# Side-chain changes in a minibinder against a bacterial GNAT family N-acetyltransferase

Target, a bacterial GNAT family N-acetyltransferase: MIRIKAVDAQNIFDVCKLTTNQNGVGTTMEEYLCCNAISIAEAKYYPEMHPNAIYNNNVPIGFFMYQRAEGQADTAAICRFMIDYRFQHKGLGKKAFAYVLRGLKIQGVKKVIIMINDANKIAKKLCLSFGFQFTGKIENGEYYYELEL

Starting minibinder, 85 residues: NDGEAHLKMLRLAAAEIRRDVLLDKAQKIAAKPGEATREELEKTLDNFNLAINYAKNGIKKVPKAKKVREQLKAIRKIVQKVYAQ

This is the structural model for those sequences.
């Protein structure tokens, strides 16, 4: 059963242990692009950033962070989404992403934006499978996709 | 805005956030040592080791992380003492 919970003092270390690469833990690239600790630190300074842990059957399996401006803006941008390598290729990423979108819709979000690096074919396939459409915007190697909820 | 300087700030902040969470935990354990289970103590010590290792890996890029690593080692001794009893 997928469950989403805000990152807090009780789960921060469980979230920080998650990685997409069993051999890349602590590498500069992993730490820079996918390091959950960096995202959590960013959220301490930018209140529009909302870091969340993803659980399956009370086991932490992933992390996502979305940006949504104060005042219940209609748009949220998913700026981080990862599933730990131990839980990949089992359909859990797709299930988790569905729960993320459902949760945002319940919160009143009308449109979701996701920025995808061109090299990330898995993320691209995932978002297209949910009906995201390319917006035409490319910035710093990131392709912007959107979905109306 | 220098992307390198911003990343260094976030790396230090991450180390400090983890230290602060562990300091609070250690203080609560020290205040009531009989209330912590061995499983809780073991998990807490694992989290200290993780935070120390992350700070060690960051020192070359963020020299101020050295102080955080030293603080973590000192705080960890508090929990280690409770665990040993």

The site was mostly helical. Binder helix 1 lay along target Ala37, Ile38, Ala41 and Tyr45 and reached target Phe13, while its Arg11 formed a salt bridge with target Glu31. Binder helix 2 met target Phe13, Asp14, Cys16 and Lys17.

All structures and binding outcomes here were predicted, and none was measured. Each design was made from, and compared with, the best one so far, called the baseline.

## 1. L50F

Introducing L50F improved predicted binding. On binder helix 2, Leu50 had touched only target Lys17, whereas phenylalanine also reached target Phe13 and Cys16. The broader ring probably covered this nonpolar patch more fully. Nearby, binder Asn47 gained a hydrogen bond to target Lys17, and binder Ala51 lost contact with target Phe13. The change was carried forward.

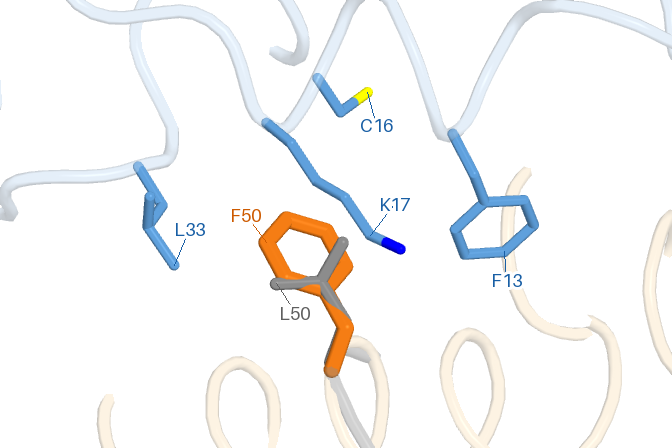
L50F with target Phe13, Cys16, Lys17 and Leu33, showing the old side chain in gray, the new in orange and target residues in blue. Throughout, dashed lines are the polar contacts of just the one model drawn; the text follows the consensus of the predictions, so the two can differ.

## 2. G58A

For G58A, the affinity prediction was a large improvement over the baseline. Neither residue at this helix 2 position made lasting contact with the target, and the return of binder Ala51 to target Phe13 hardly explained so large a gain. Alanine favors a helix much more than flexible glycine does, so it may have steadied helix 2. This design became the baseline.

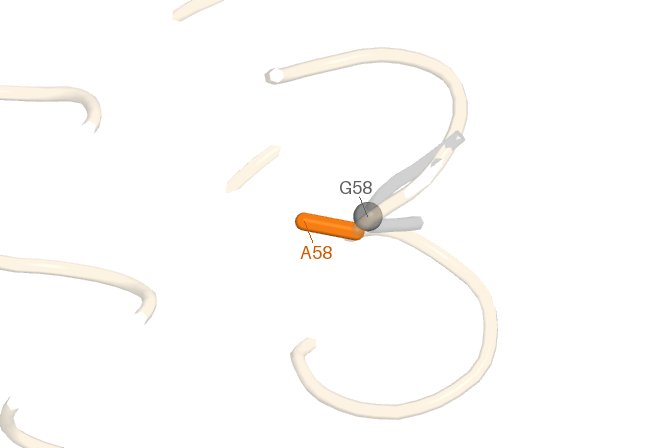
G58A, with no target residue near enough to draw.

## 3. R18F

Modeling suggested that, with R18F, the binder gained affinity. Arg18 on binder helix 1 had rested against target Phe13. Phenylalanine kept that contact and added target Ile12, Cys16 and Ala37, a hydrophobic group that probably suited a ring better than a charged side chain. Binder Tyr54 also met target Ala37, although binder Val21 left target Ile12 and binder Ala51 left target Phe13. The baseline now carried L50F/G58A/R18F.

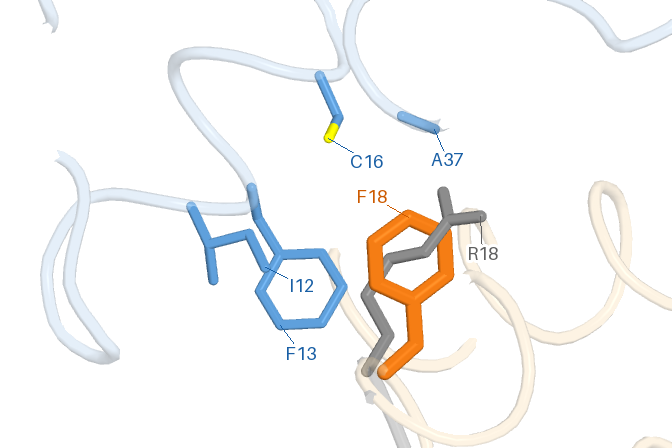
R18F among target Ile12, Phe13, Cys16 and Ala37.

## 4. R11I

Introducing R11I brought no real shift in predicted binding. In this baseline, binder Arg11 lay against target Tyr32 and hydrogen-bonded to it and to the backbone of target Met29. Isoleucine gave up those bonds and nestled against target Tyr32 and Leu33, so nonpolar contact may have offset the loss. The baseline stood.

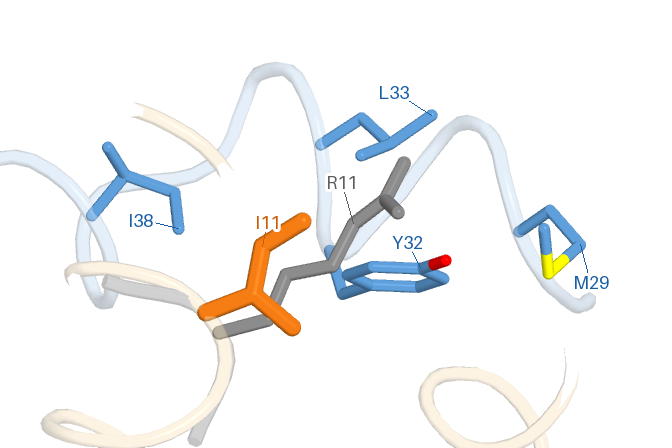
R11I beside target Met29, Tyr32, Leu33 and Ile38.

## 5. L7V

For L7V, computed affinity showed no clear departure from the baseline. Binder Leu7 had leaned on target Ile38, which the shorter valine only grazed. Close packing from this position apparently contributed little, and the change was not kept.

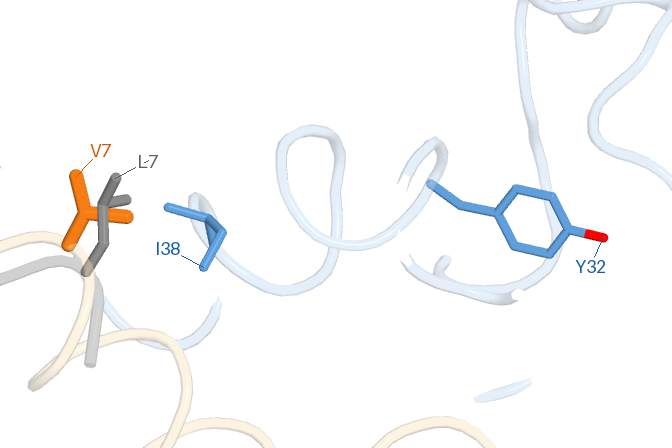
L7V near target Tyr32 and Ile38.

## 6. K43N

Modeling suggested that the binder retained its affinity after K43N. Binder Lys43 had formed a salt bridge with target Asp14, while the shorter, neutral asparagine found no lasting partner. Surface charge pairs often yield little because water competes for both groups, which may have applied here. Lysine stayed.

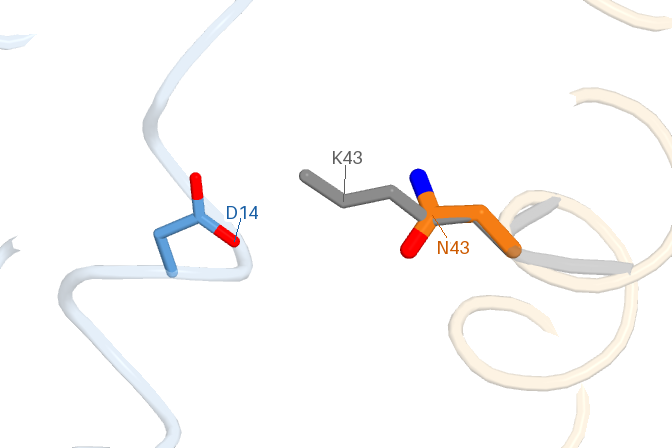
K43N opposite target Asp14.

## 7. R11Y

Making the R11Y change left predicted binding about where it was. Tyrosine replaced the hydrogen bonds of binder Arg11 with one to the backbone of target Glu31, and it sat against target Tyr32 and Ile38. The exchange seemed roughly even and was not carried forward.

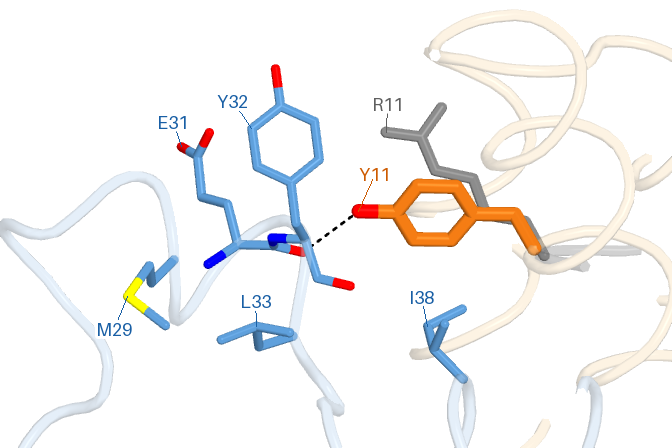
R11Y with target Met29, Glu31, Tyr32, Leu33 and Ile38.

## 8. D2N

The affinity predicted for D2N was level with the baseline. At the start of binder helix 1, neither aspartate nor asparagine engaged the target consistently, so removing the negative charge presumably disturbed little. The baseline was unchanged.

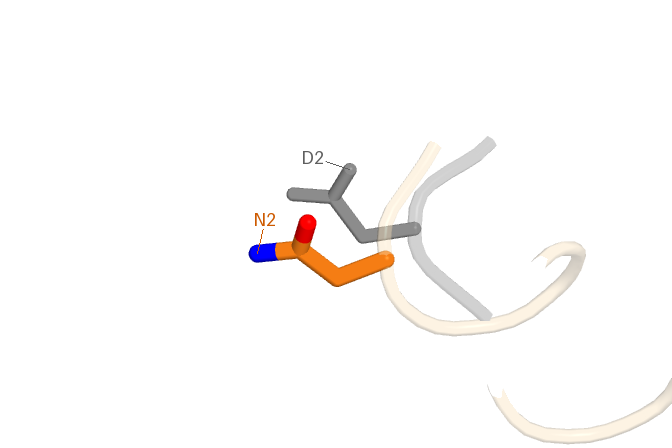
D2N, with no target residue in drawing range.

## 9. F50E

Modeling indicated that, with F50E, the binder lost affinity. Glutamate still touched target Lys17 but gave up the contacts that binder Phe50 had made with target Phe13 and Cys16. An acid beside a lysine might look attractive, yet no salt bridge appeared, and the lost nonpolar cover probably accounted for the decline. Phenylalanine was retained.

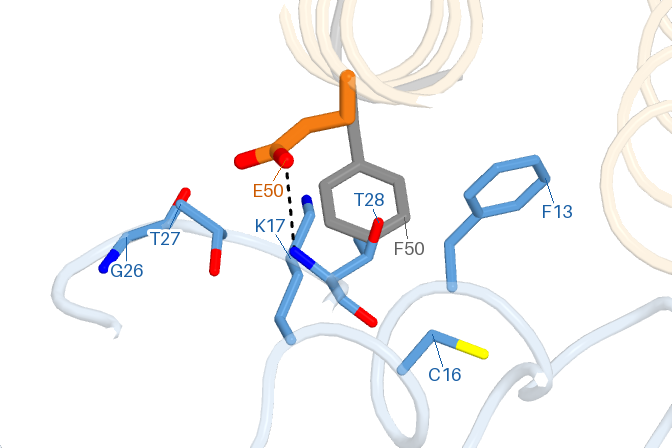
F50E with target Phe13, Cys16, Lys17, Gly26, Thr27 and Thr28.

## 10. R11L

Introducing R11L produced no appreciable shift in predicted binding. Leucine traded arginine's hydrogen bonds for packing against target Leu33 and Ile38. Binder Tyr54 also reached target Leu33, and binder Asn57 met target Tyr32. These additions may only have compensated for what was lost, and the change was set aside.

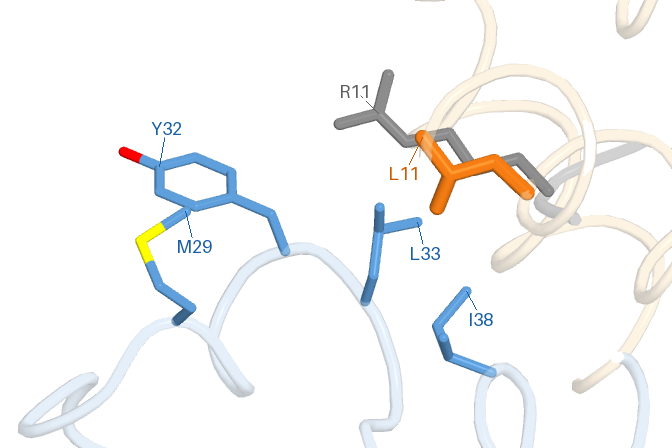
R11L beside target Met29, Tyr32, Leu33 and Ile38.

## 11. M9V

For M9V, the affinity prediction roughly matched the baseline. Binder Met9 had lain against target Tyr45, a contact the shorter valine did not maintain. It appeared dispensable, perhaps because binder Ala13 also touched that ring. Methionine remained.

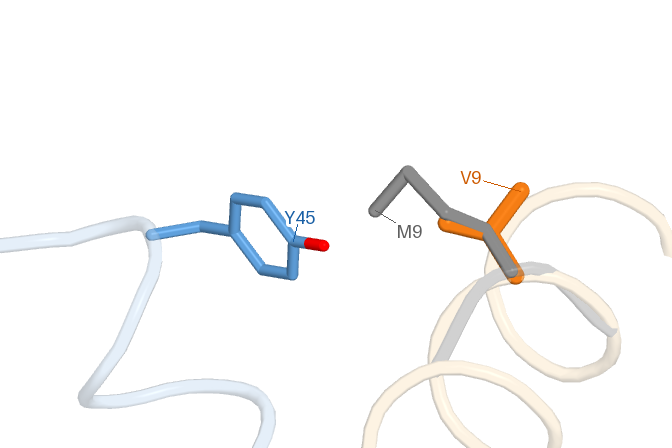
M9V near target Tyr45.

## 12. N47K

Modeling suggested that N47K cost the binder a great deal of affinity. Binder Asn47 had rested on target Phe13 and hydrogen-bonded to target Lys17. Lysine did neither, and its positive charge may have been repelled by target Lys17.

The disturbance spread across both helices. Binder Phe18 lost target Ala37, binder Phe50 lost target Cys16, and the salt bridge from binder Lys43 to target Asp14 broke. New contacts from binder Ala51 to target Phe13 and binder Tyr54 to target Cys16 evidently did not compensate. The change was dropped.

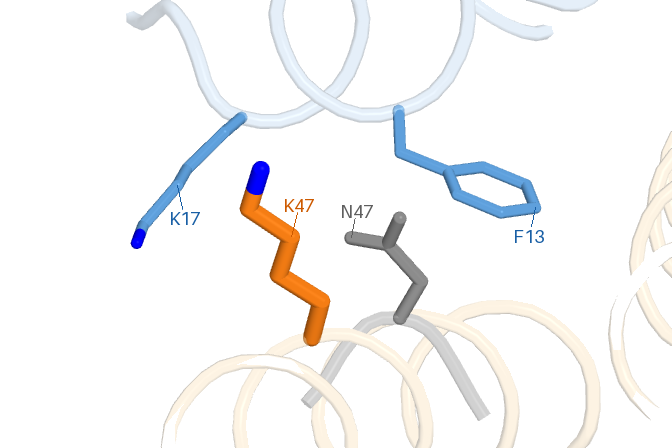
N47K with target Phe13 and Lys17.

## 13. K61R

Putting in K61R left predicted binding essentially unchanged. Binder Lys61 had only brushed target Tyr32, whereas arginine formed a salt bridge with target Glu31. Binder Tyr54 gained contact with target Cys34, and binder Met9 left target Tyr45. As at binder position 43, a salt bridge seemed to matter little, and the baseline held.

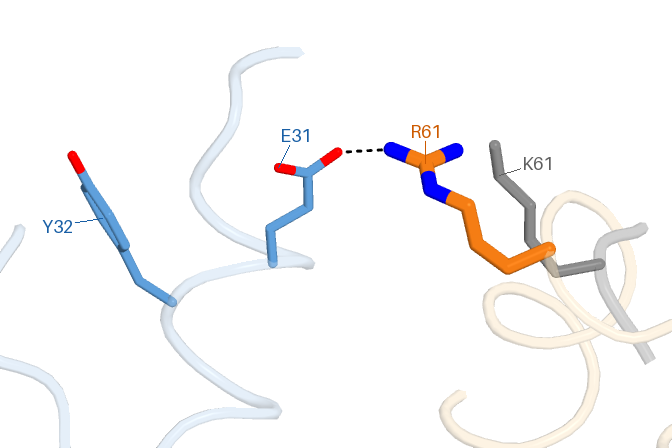
K61R near target Glu31 and Tyr32.

## 14. F50Y

Computed affinity for F50Y was on a par with the baseline. Tyrosine preserved the ring's contacts with target Phe13, Cys16 and Lys17 and added a hydrogen bond to the backbone of target Cys16, while binder Met9 lost target Tyr45. Taken with leucine and glutamate, this suggested that aromatic coverage was what mattered here. The baseline kept phenylalanine.

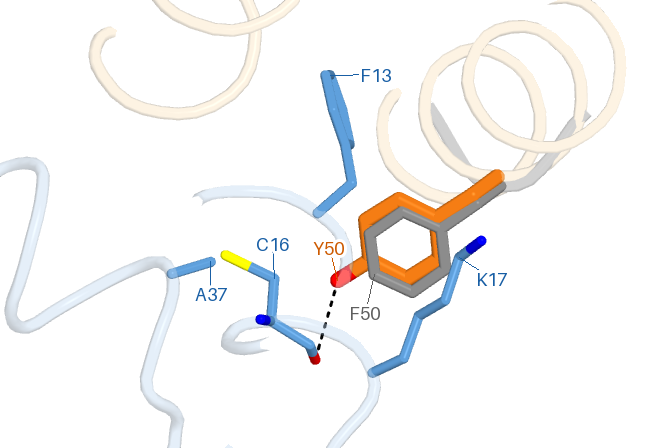
F50Y among target Phe13, Cys16, Lys17 and Ala37.

## 15. R11H

Modeling indicated that the binder kept its affinity with R11H. Histidine settled against target Ile38, without arginine's hydrogen bonds to target Met29 and Tyr32. Since isoleucine, tyrosine and leucine had fared similarly, binder position 11 appeared to tolerate quite different chemistries. Arginine stayed in place.

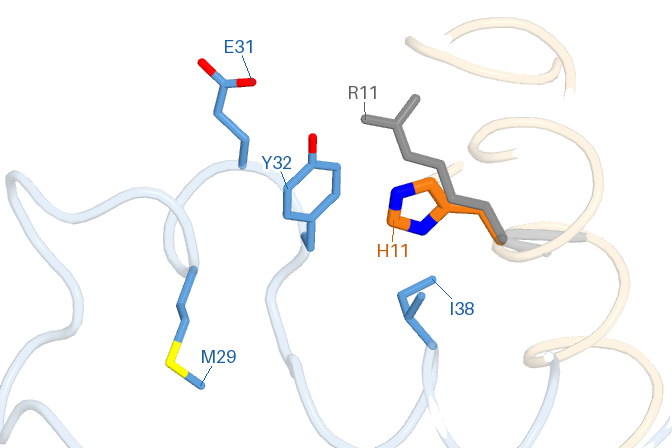
R11H with target Met29, Glu31, Tyr32 and Ile38.

## 16. L10P

Introducing L10P brought a decline in predicted binding. Binder Leu10 had fitted against target Ile38, Ala41 and Glu42. Proline lost the contact with target Ala41, and binder His6 parted from target Tyr46. Proline cannot donate a helical backbone hydrogen bond, so distortion of helix 1 may have added to the poorer packing. The change was not kept.

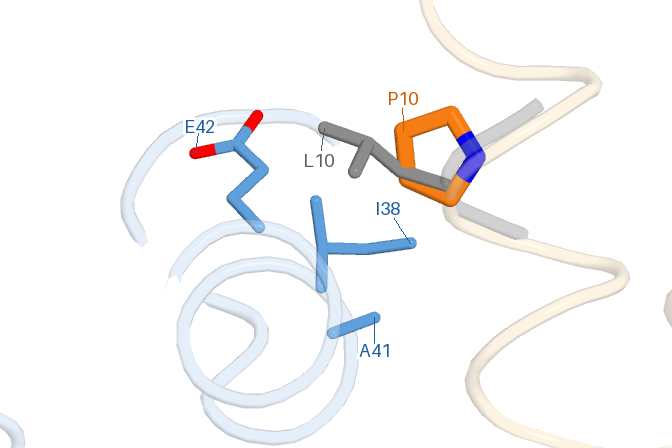
L10P against target Ile38, Ala41 and Glu42.

## The best design and what this target wants

The best design was design 3, carrying L50F/G58A/R18F. It was predicted to bind far better than the start, and its interface was modeled with confidence.

Final sequence: NDGEAHLKMLRLAAAEIFRDVLLDKAQKIAAKPGEATREELEKTLDNFNFAINYAKNAIKKVPKAKKVREQLKAIRKIVQKVYAQ

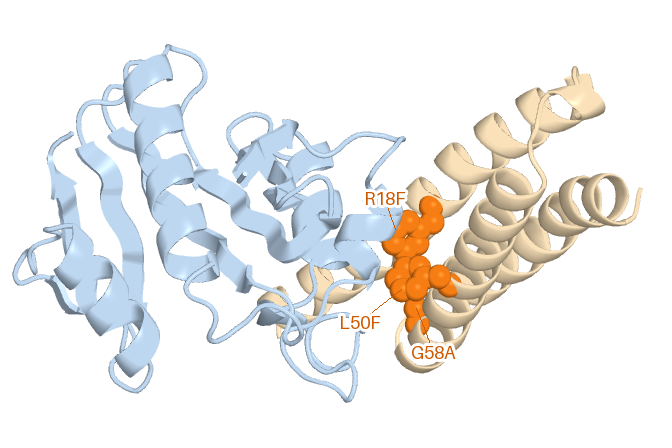
The whole final complex, with the target pale blue, the binder pale orange and the L50F/G58A/R18F side chains as orange spheres.

The predictions favored aromatic rings over the patch around target Phe13 and Cys16: phenylalanine at binder position 18, and phenylalanine or tyrosine at 50. Alongside them they favored small, neutral Asn47 on the binder, touching target Phe13 and hydrogen-bonding to target Lys17. They also preferred helix-forming residues, with binder Leu10 seated against target Ile38, Ala41 and Glu42, and binder Ala58 probably supporting helix 2 away from the contact surface.

The changes tried at binder positions 2, 7, 9, 11, 43 and 61 made little predicted difference, even when they added or removed a salt bridge. The predictions argued against lysine at binder position 47 and glycine at 58 most strongly, and also against proline at 10 and the charged residues tried over the nonpolar patch, arginine at 18 and glutamate at 50.